Engineer: A phenylalanine on a short helix sits amid the site on our target, a DUF3846 domain-containing protein from Pseudomonadota. The binder is a 94-residue minibinder.

The target sequence is: MKALLIDPAQQTITDAEVEDATDIQRLIGFDTIESDAVGATGDRLYFDEECFIRGTTGRFQIDTVIPVAGKGVIVGTDADGNLRDVQTTAEELRGRIKFQ

The starting design is: MRERARELFEELVERYGDRYPELRMIFEWQADAVEEGLPAELLEAVRRKGVKAFNRVMRHLLGRARSEEERRELDEIIEFKRRAIRELERLIAQ

A model of the two together, with the target as the first chain:
Amino acid sequence: MKALLIDPAQQTITDAEVEDATDIQRLIGFDTIESDAVGATGDRLYFDEECFIRGTTGRFQIDTVIPVAGKGVIVGTDADGNLRDVQTTAEELRGRIKFQ
Amino acid sequence: MRERARELFEELVERYGDRYPELRMIFEWQADAVEEGLPAELLEAVRRKGVKAFNRVMRHLLGRARSEEERRELDEIIEFKRRAIRELERLIAQ
């Protein structure tokens, strides 16, 4: 599935490929992943549930929603929770993201 | 080592608990777990669940912070929490 990788230390949004939660964990760098909804399309932001205590460099916030420390992955989900291609475009996300 | 971890969580309660009651409950729970002397497996569960809860509340607080002074205080809490968790991890590793 097509996904977006957010790296706040480099302030980048890049294309990524994920098949399952293991790929998301590998991209984020931690096994303790959590997620929040991004918009109303079924896209979800995955991030480290322990993110603030890792000491990682950089944070980001999408819209006025929850800030995250460290890397994040946005990928689509269906009603059954299966992964699917992200609908948010990188260009759209650049207009909605604040790096810190 | 048990005293140091407990003292750091209790100081988090003392410094920030009245202003941030959601965090107070987490800090008190972790301080109590350390004081009770739980086995390492249960103390690790307390550590993990406490960090998860802390991060959820902290994300909410940071997302709605209205001033730079408030953001600095929340950053102070994060750094203090990191020190407390480091001591808890040392206690678990014994």
């Amino acid at each position: 599935m097509k996904a977006l990788l957010i790296d706040p230390a480099q302030q980048t949004i890049t294309d990524a490929e994920v098949e399952d939660a293991t790929d998301i964990q590998r991209l984020i760098g931690f096994d303790t992943i959590e997620s929040d909804a991004v918009g109303a399309t079924g896209d979800r932001l995955y991030f480290d549930e322990e993110c603030f205590i890792r000491g990682t460099t950089g944070r980001f916030q999408i819209d006025t929603v929850i800030p995250v420390a460290g890397k994040g992955v946005i990928v689509g989900t269906d009603a059954d929770g299966n992964l699917r291609d992200v609908q948010t475009t990188a260009e759209e996300l650049r207009g909605r993201i604040k790096f810190q | 080592m048990r005293e140091r971890a407990r003292e750091l969580f209790e100081e988090l309660v003392e410094r920030y608990g009245d202003r941030y009651p959601e965090l107070r409950m987490i800090f008190e729970w972790q301080a109590d777990a350390v004081e009770e002397g739980l086995p390492a497996e249960l103390l690790e569960a307390v550590r993990r669940k406490g960090v998860k809860a802390f991060n959820r509340v902290m994300r909410h607080l940071l997302g709605r912070a209205r001033s730079e002074e408030e953001r600095r205080e929340l950053d102070e809490i994060i750094e203090f929490k990191r020190r407390a968790i480091r001591e808890l991890e040392r206690l678990i590793a014994q």

Analyst: That residue is the target's F52. The binder's third and fourth helices meet it and neighbouring I53, while binder arginines pair with the target's E34, D36, E49 and E50. All structures and outcomes here are computed, and none is measured.

Engineer: Each candidate is built on the best design so far, the incumbent, and compared with it. Can the binder substitution F80A be regarded as beneficial for engaging the target?

Analyst: No, it is predicted to be detrimental. F80, on helix 4, makes no lasting contact with the target, yet the alanine candidate has no reliable bound arrangement. Contacts do not explain this, though the ring may support the binder's own fold.

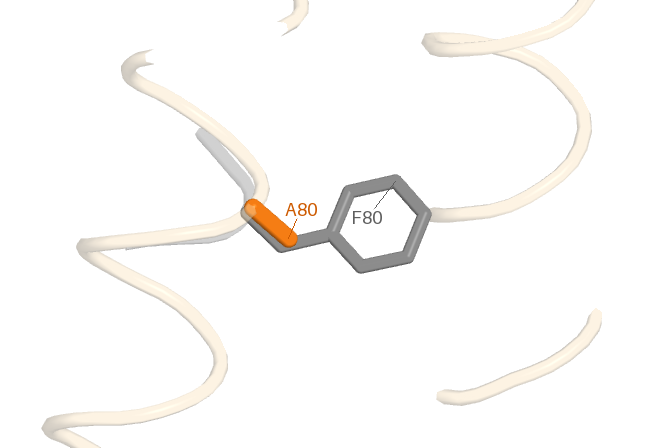
F80A, with no target residue near enough to draw; close-ups show the old side chain in gray, the new in orange and target residues in blue. These views use one predicted model apiece and draw its polar contacts as dashes; the text counts only contacts that most of the models share.

Engineer: Can I order V57A/G63V without worrying about losing binding?

Analyst: Yes, binding is expected to improve. On helix 3, position 57 has no steady contact either way. G63 only grazes the target's Q61, T64 and P67, whereas valine rests against V65 and P67. Binder R82 also gains target G55, while N55 loses its packing with E49 and L62 with P67. Valine plausibly covers a nonpolar patch, but neither substitution is tested alone. Both enter the incumbent.

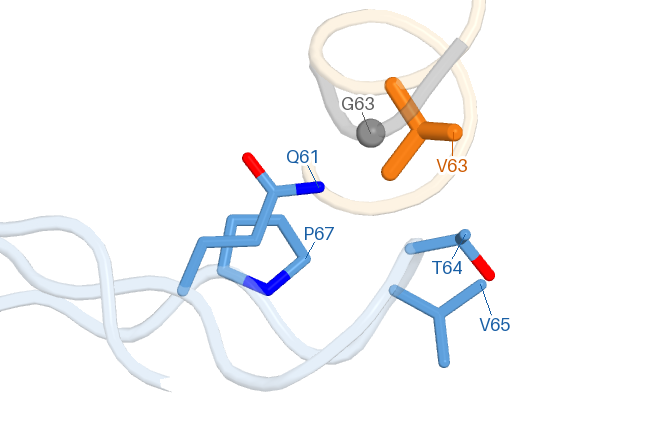
G63V beside target Q61, T64, V65 and P67.

Engineer: With N55H/I78Y, does the binder become less sticky toward the target?

Analyst: Yes, far less sticky, by prediction. Binder N55, on helix 3, hydrogen-bonds to the backbone of target C51 and F52, and I78, on helix 4, leans on F52. The candidate finds no convincing placement. Larger rings may crowd this spot, though the blame cannot be divided between them.

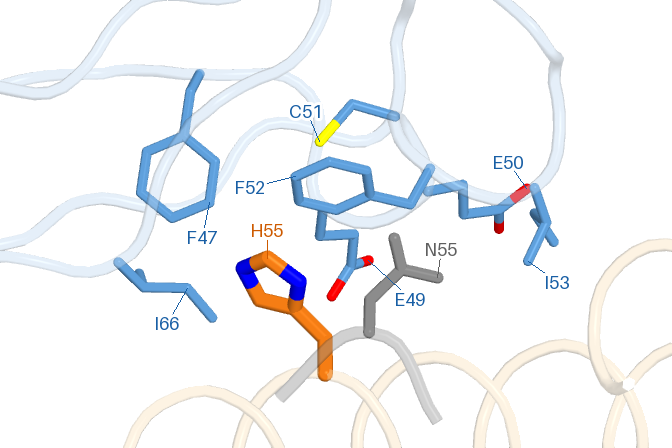
N55H among target residues including E50, C51, F52 and I53.

Engineer: Could N55L give the binder a tighter hold?

Analyst: No, the modelled hold is looser, and the docking becomes uncertain. Asparagine lies against target E50 and F52 while making its backbone hydrogen bonds. Leucine is similar in size, but its side chain cannot make those bonds, which suggests that the amide matters.

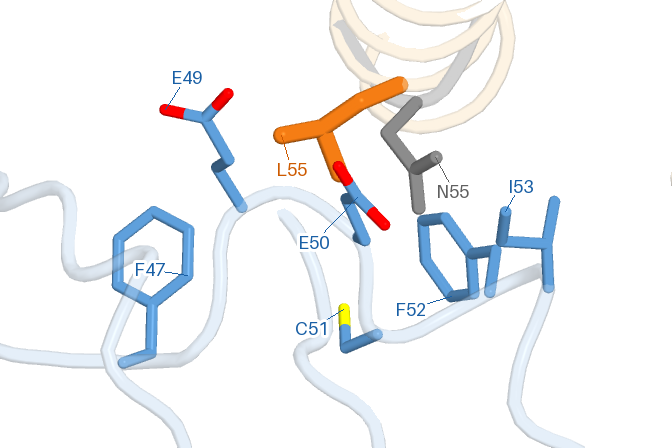
N55L with target F47 and E49 through I53.

Engineer: Tell me what D75T does to affinity.

Analyst: It lowers predicted affinity sharply. D75, on binder helix 4, forms a salt bridge with the target's R59, and with threonine no dependable complex emerges. A neutral side chain cannot supply that charge pairing, which probably helps position the helix.

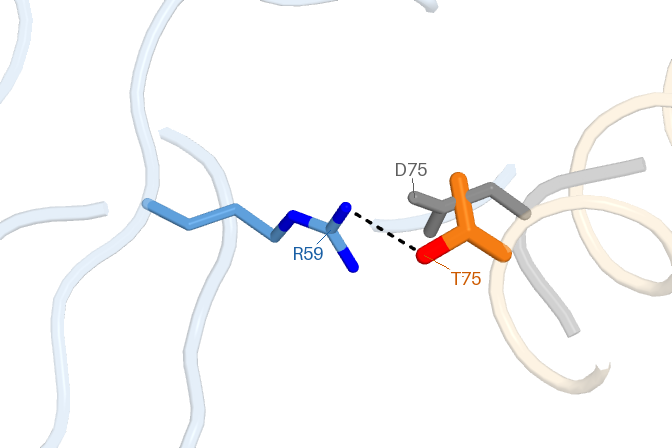
D75T opposite the target's R59.

Engineer: Is R59N, at the binder's own R59, a poorer binder than the incumbent?

Analyst: Yes, it is computed to be much poorer. In the incumbent, this helix 3 arginine pairs with target E34 and lies across F47, F52 and P67. Asparagine leaves the binding mode unresolved. It is probably too short and polar to cover that hydrophobic surface.

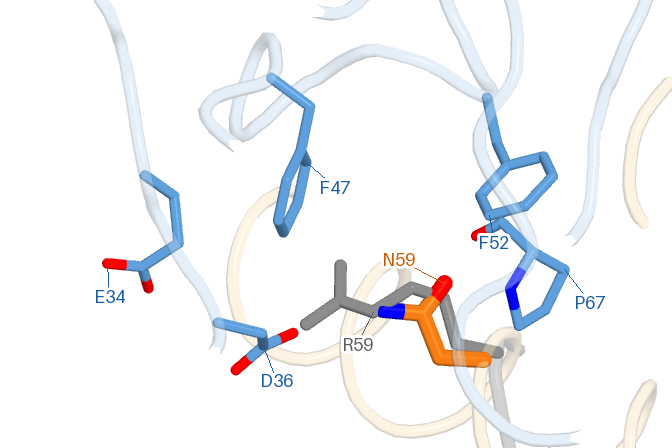
R59N with target E34, D36, F47, F52 and P67.

Engineer: Can R56Y be regarded as beneficial?

Analyst: No, the prediction is that it does harm. R56, on binder helix 3, makes a salt bridge with target E34, and the tyrosine candidate cannot be placed with confidence. An uncharged ring seems a poor partner for this acidic strand.

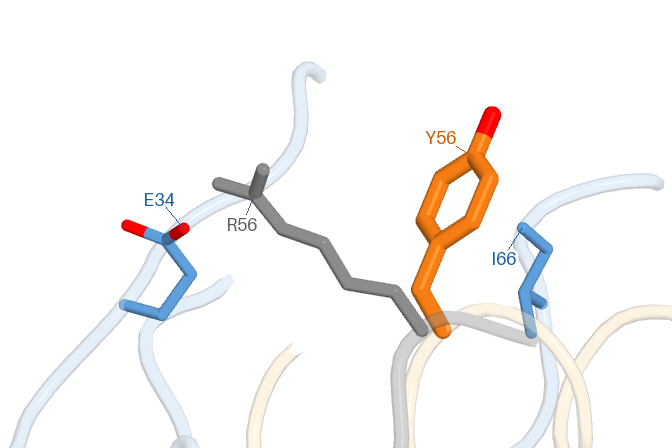
R56Y near target E34 and I66.

Engineer: Can I order R59M without fear of losing binding?

Analyst: Yes, predicted binding improves. Methionine gives up the salt bridge to target E34 but stays against F47, F52 and P67. Binder N55 adds packing and a backbone hydrogen bond with target E49, and R56 settles against E34. Taken with R59N, this suggests that position 59 needs a long, nonpolar reach more than a charge. R59M joins the incumbent.

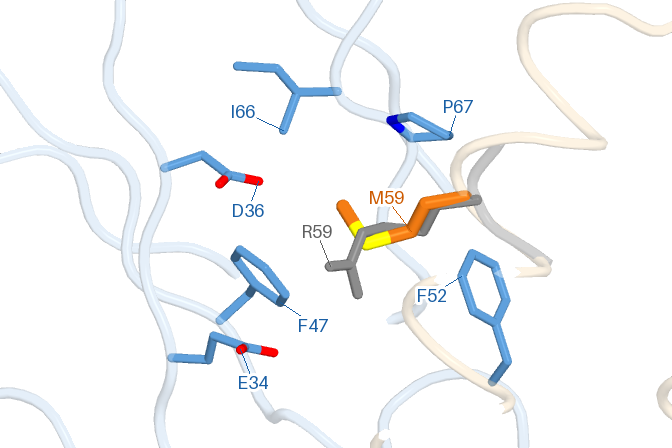
R59M with target E34, D36, F47, F52, I66 and P67.

Engineer: Does R56Q/L62E make the binder less sticky?

Analyst: Yes, it is expected to be much less sticky. Binder R56 now pairs with both E34 and D36 of the target and hydrogen-bonds to the backbone of S35, while L62, further along helix 3, touches F52. No trustworthy complex remains. Removing a positive charge beside acids and placing a negative one beside a ring could each contribute.

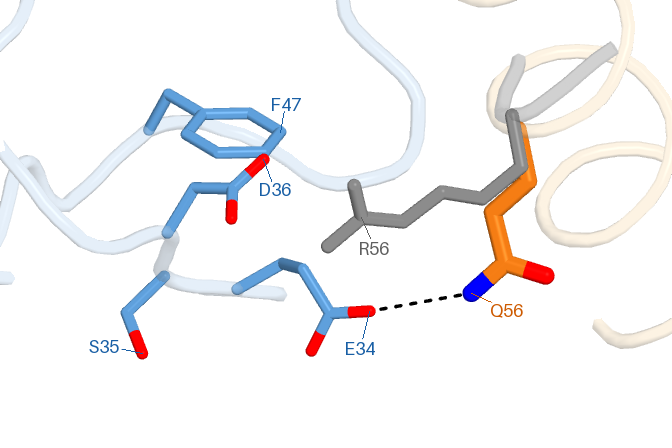
R56Q facing target E34, S35, D36 and F47.

Engineer: Could R48Y tighten the hold on the target?

Analyst: No, the predicted hold loosens. R48, on binder helix 3, has a salt bridge to target E49. Tyrosine still touches E49 and hydrogen-bonds to it, but a neutral partner apparently does not make up for the charged one. Binder R56 also loses its packing against E34.

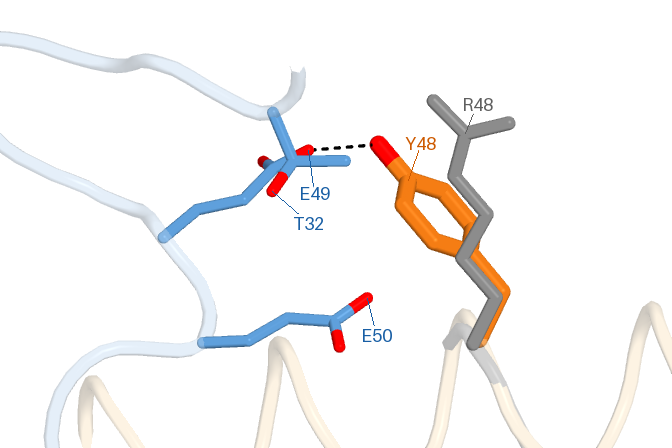
R48Y beside target T32, E49 and E50.

Engineer: What does R56L do to affinity?

Analyst: It lowers computed affinity greatly. Arginine's links to target E34, S35 and D36 disappear, and leucine finds no lasting contact in their place. Binder N55 also loses its hydrogen bond to the backbone of target C51, so the disturbance seems to reach the centre of the site.

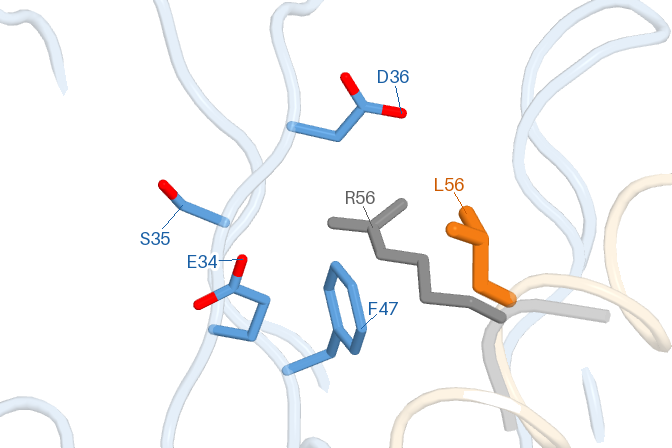
R56L with target E34, S35, D36 and F47.

Engineer: Is the I78V candidate a poorer binder than the incumbent?

Analyst: Yes, poorer as modelled. Both side chains touch target F52, so the contacts alone do not show why. Valine is one carbon smaller and may fit less snugly against the ring.

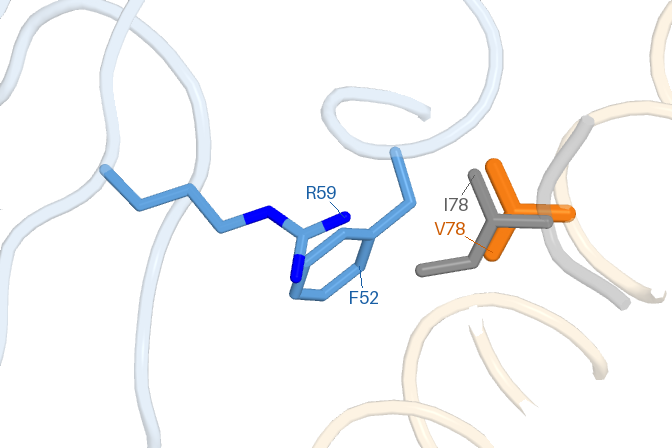
I78V near the target's F52 and R59.

Engineer: Can R82K be counted as beneficial for engagement?

Analyst: No, it is detrimental in the prediction. From binder helix 4, R82 lies against target I53 and G55 and hydrogen-bonds to the I53 backbone. Lysine keeps only the packing with I53. Since the charge is unchanged, the reach and bonding geometry of arginine's guanidinium group probably make the difference.

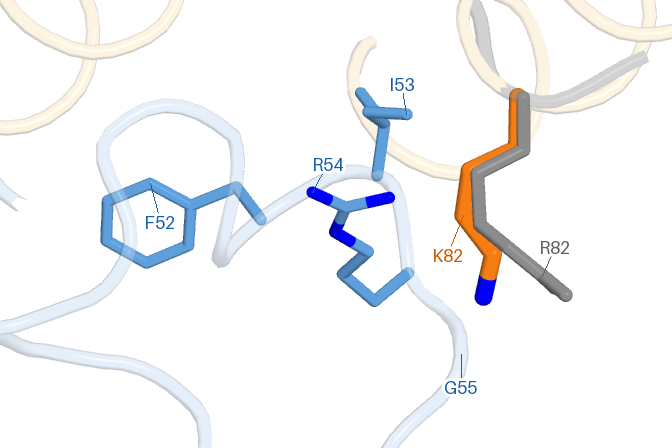
R82K alongside target F52, I53, R54 and G55.

Engineer: Can I order R56D without worrying about binding?

Analyst: No, binding is expected to drop. In place of arginine's salt bridges, aspartate puts a negative charge near target E34, where repulsion is likely. Binder K52 switches its salt bridge from target E49 to E34, which might be why the setback is smaller than with leucine.

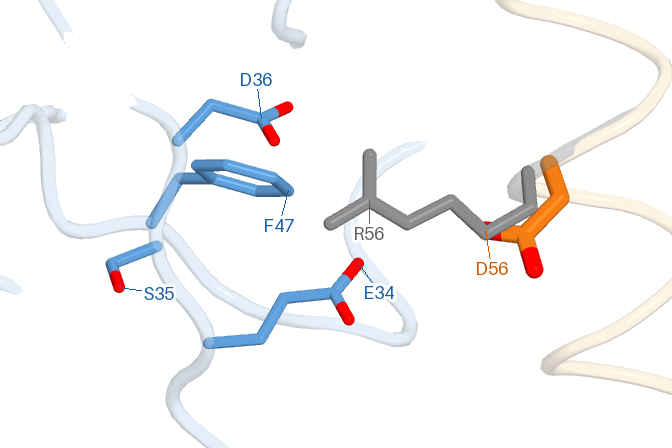
R56D opposite target E34, S35, D36 and F47.

Engineer: With V46K, does the binder become less sticky?

Analyst: No, it is predicted to become stickier. Neither valine nor lysine at this helix 3 position holds a contact with the target. Elsewhere, binder M59 gains target I66, and L62 regains P67. The effect appears indirect, and the contacts do not reveal how it arises. V46K is carried into the incumbent.

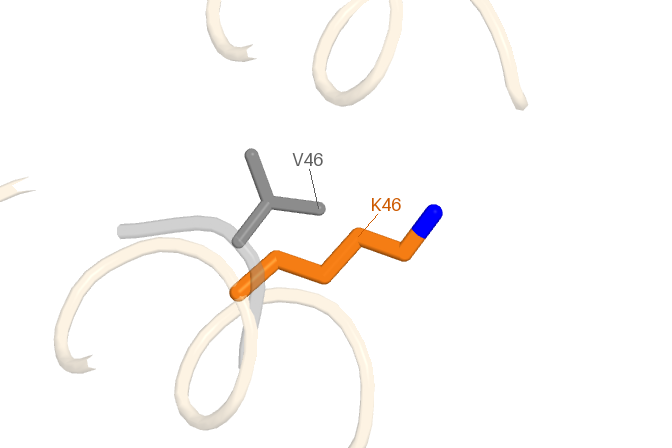
V46K, with no target residue close enough to be shown.

Engineer: Could R47H/R56L give a tighter hold?

Analyst: No, the computed hold is far looser. In the incumbent, R47 on helix 3 pairs with target E50, and R56 with E34 and D36. With both replaced, the binder has no well-defined position on the target. R56L was very damaging alone, so this says little about R47H itself.

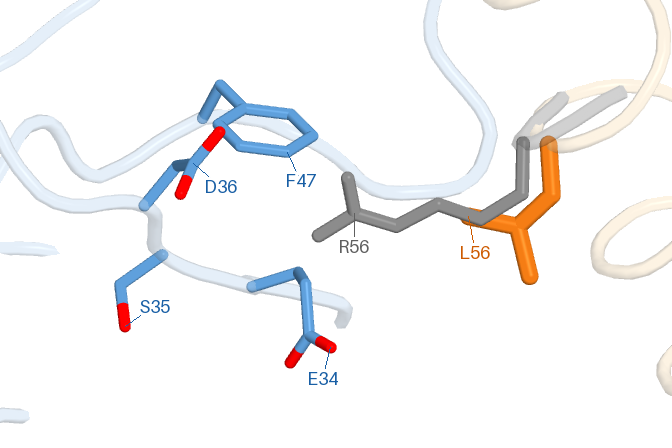
R56L near target E34, S35, D36 and F47.

Engineer: Tell me how I78E affects affinity.

Analyst: Predicted affinity falls steeply. Glutamate touches target F52 as isoleucine does, and even adds a salt bridge to the target's R59. Around target I53, however, binder K81 loses its packing and R82 its backbone hydrogen bond, while I85 comes into contact. A charge beside the ring may unsettle helix 4 by more than the new bridge repays.

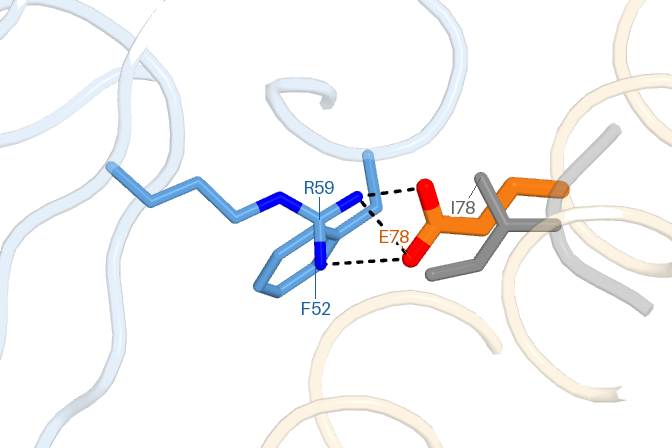
I78E with the target's F52 and R59.

Engineer: Is Y16F a poorer binder than the incumbent?

Analyst: No, it is modelled as roughly equivalent. Position 16, on binder helix 1, has no persistent target contact with either ring, so the hydroxyl seems to matter little. The incumbent keeps its tyrosine.

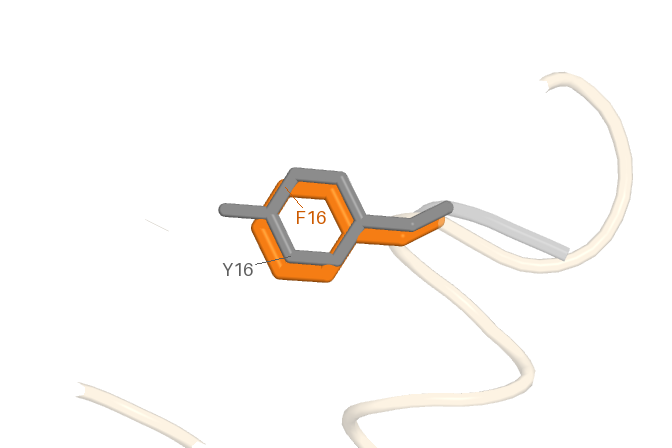
Y16F, with no target residue within drawing range.

Engineer: Can V63I be regarded as beneficial?

Analyst: No, it is predicted to make little difference. Isoleucine meets target V65 and P67 just as valine does, while binder L62 loses touch with P67. The extra carbon appears to bring no net gain, and valine stays.

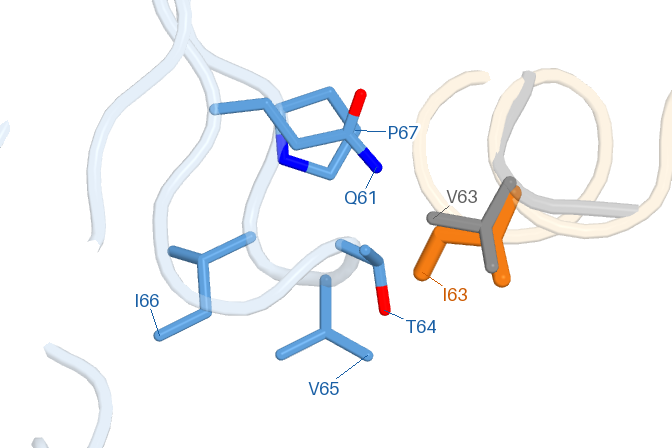
V63I beside target Q61, T64, V65, I66 and P67.

Engineer: Which design comes out best overall?

Analyst: The one carrying V46K/V57A/R59M/G63V. It is predicted to bind far better than the starting design, and its interface is modelled with confidence.

Its sequence is: MRERARELFEELVERYGDRYPELRMIFEWQADAVEEGLPAELLEAKRRKGVKAFNRAMMHLLVRARSEEERRELDEIIEFKRRAIRELERLIAQ

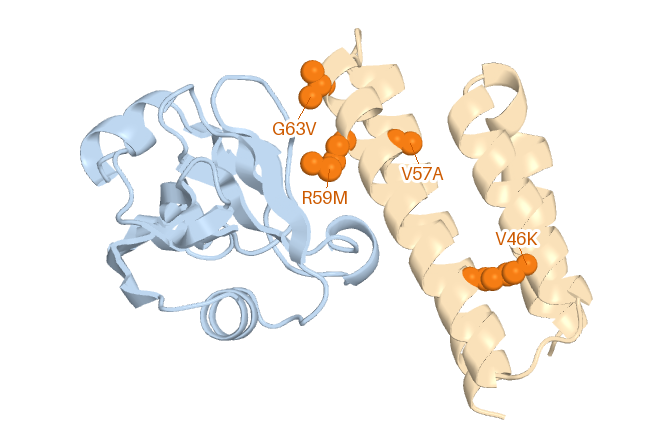
The whole final complex, with the target in pale blue, the binder in pale orange and the side chains that differ from the start as orange spheres.

Engineer: What does this target want from a binder?

Analyst: The predictions favor nonpolar cover over the target's F52 and its neighbours. Binder M58, M59, L62 and I78 surround that ring, while V51 and F54 meet target I53. Position 59 does best with methionine, which also reaches target F47, I66 and P67, and position 78 prefers isoleucine to a smaller or charged residue. At 63, either valine or isoleucine suits the target's V65 and P67.

They also favor specific polar partners: an asparagine at binder 55 and an arginine at 82 to bond to the target's backbone, arginine at 56 for target E34 and D36, arginine at 48 for E49, and aspartate at 75 for the target's R59. Binder R47 pairs with E50, though its contribution is not isolated.

The predictions argue against shortening 59 to a small polar residue, trading the amide at 55 for leucine, removing the charges at 48, 56 or 75, or treating lysine as a stand-in at 82. Positions without target contacts deserve care too, since predicted binding is better with phenylalanine kept at 80 and lysine placed at 46.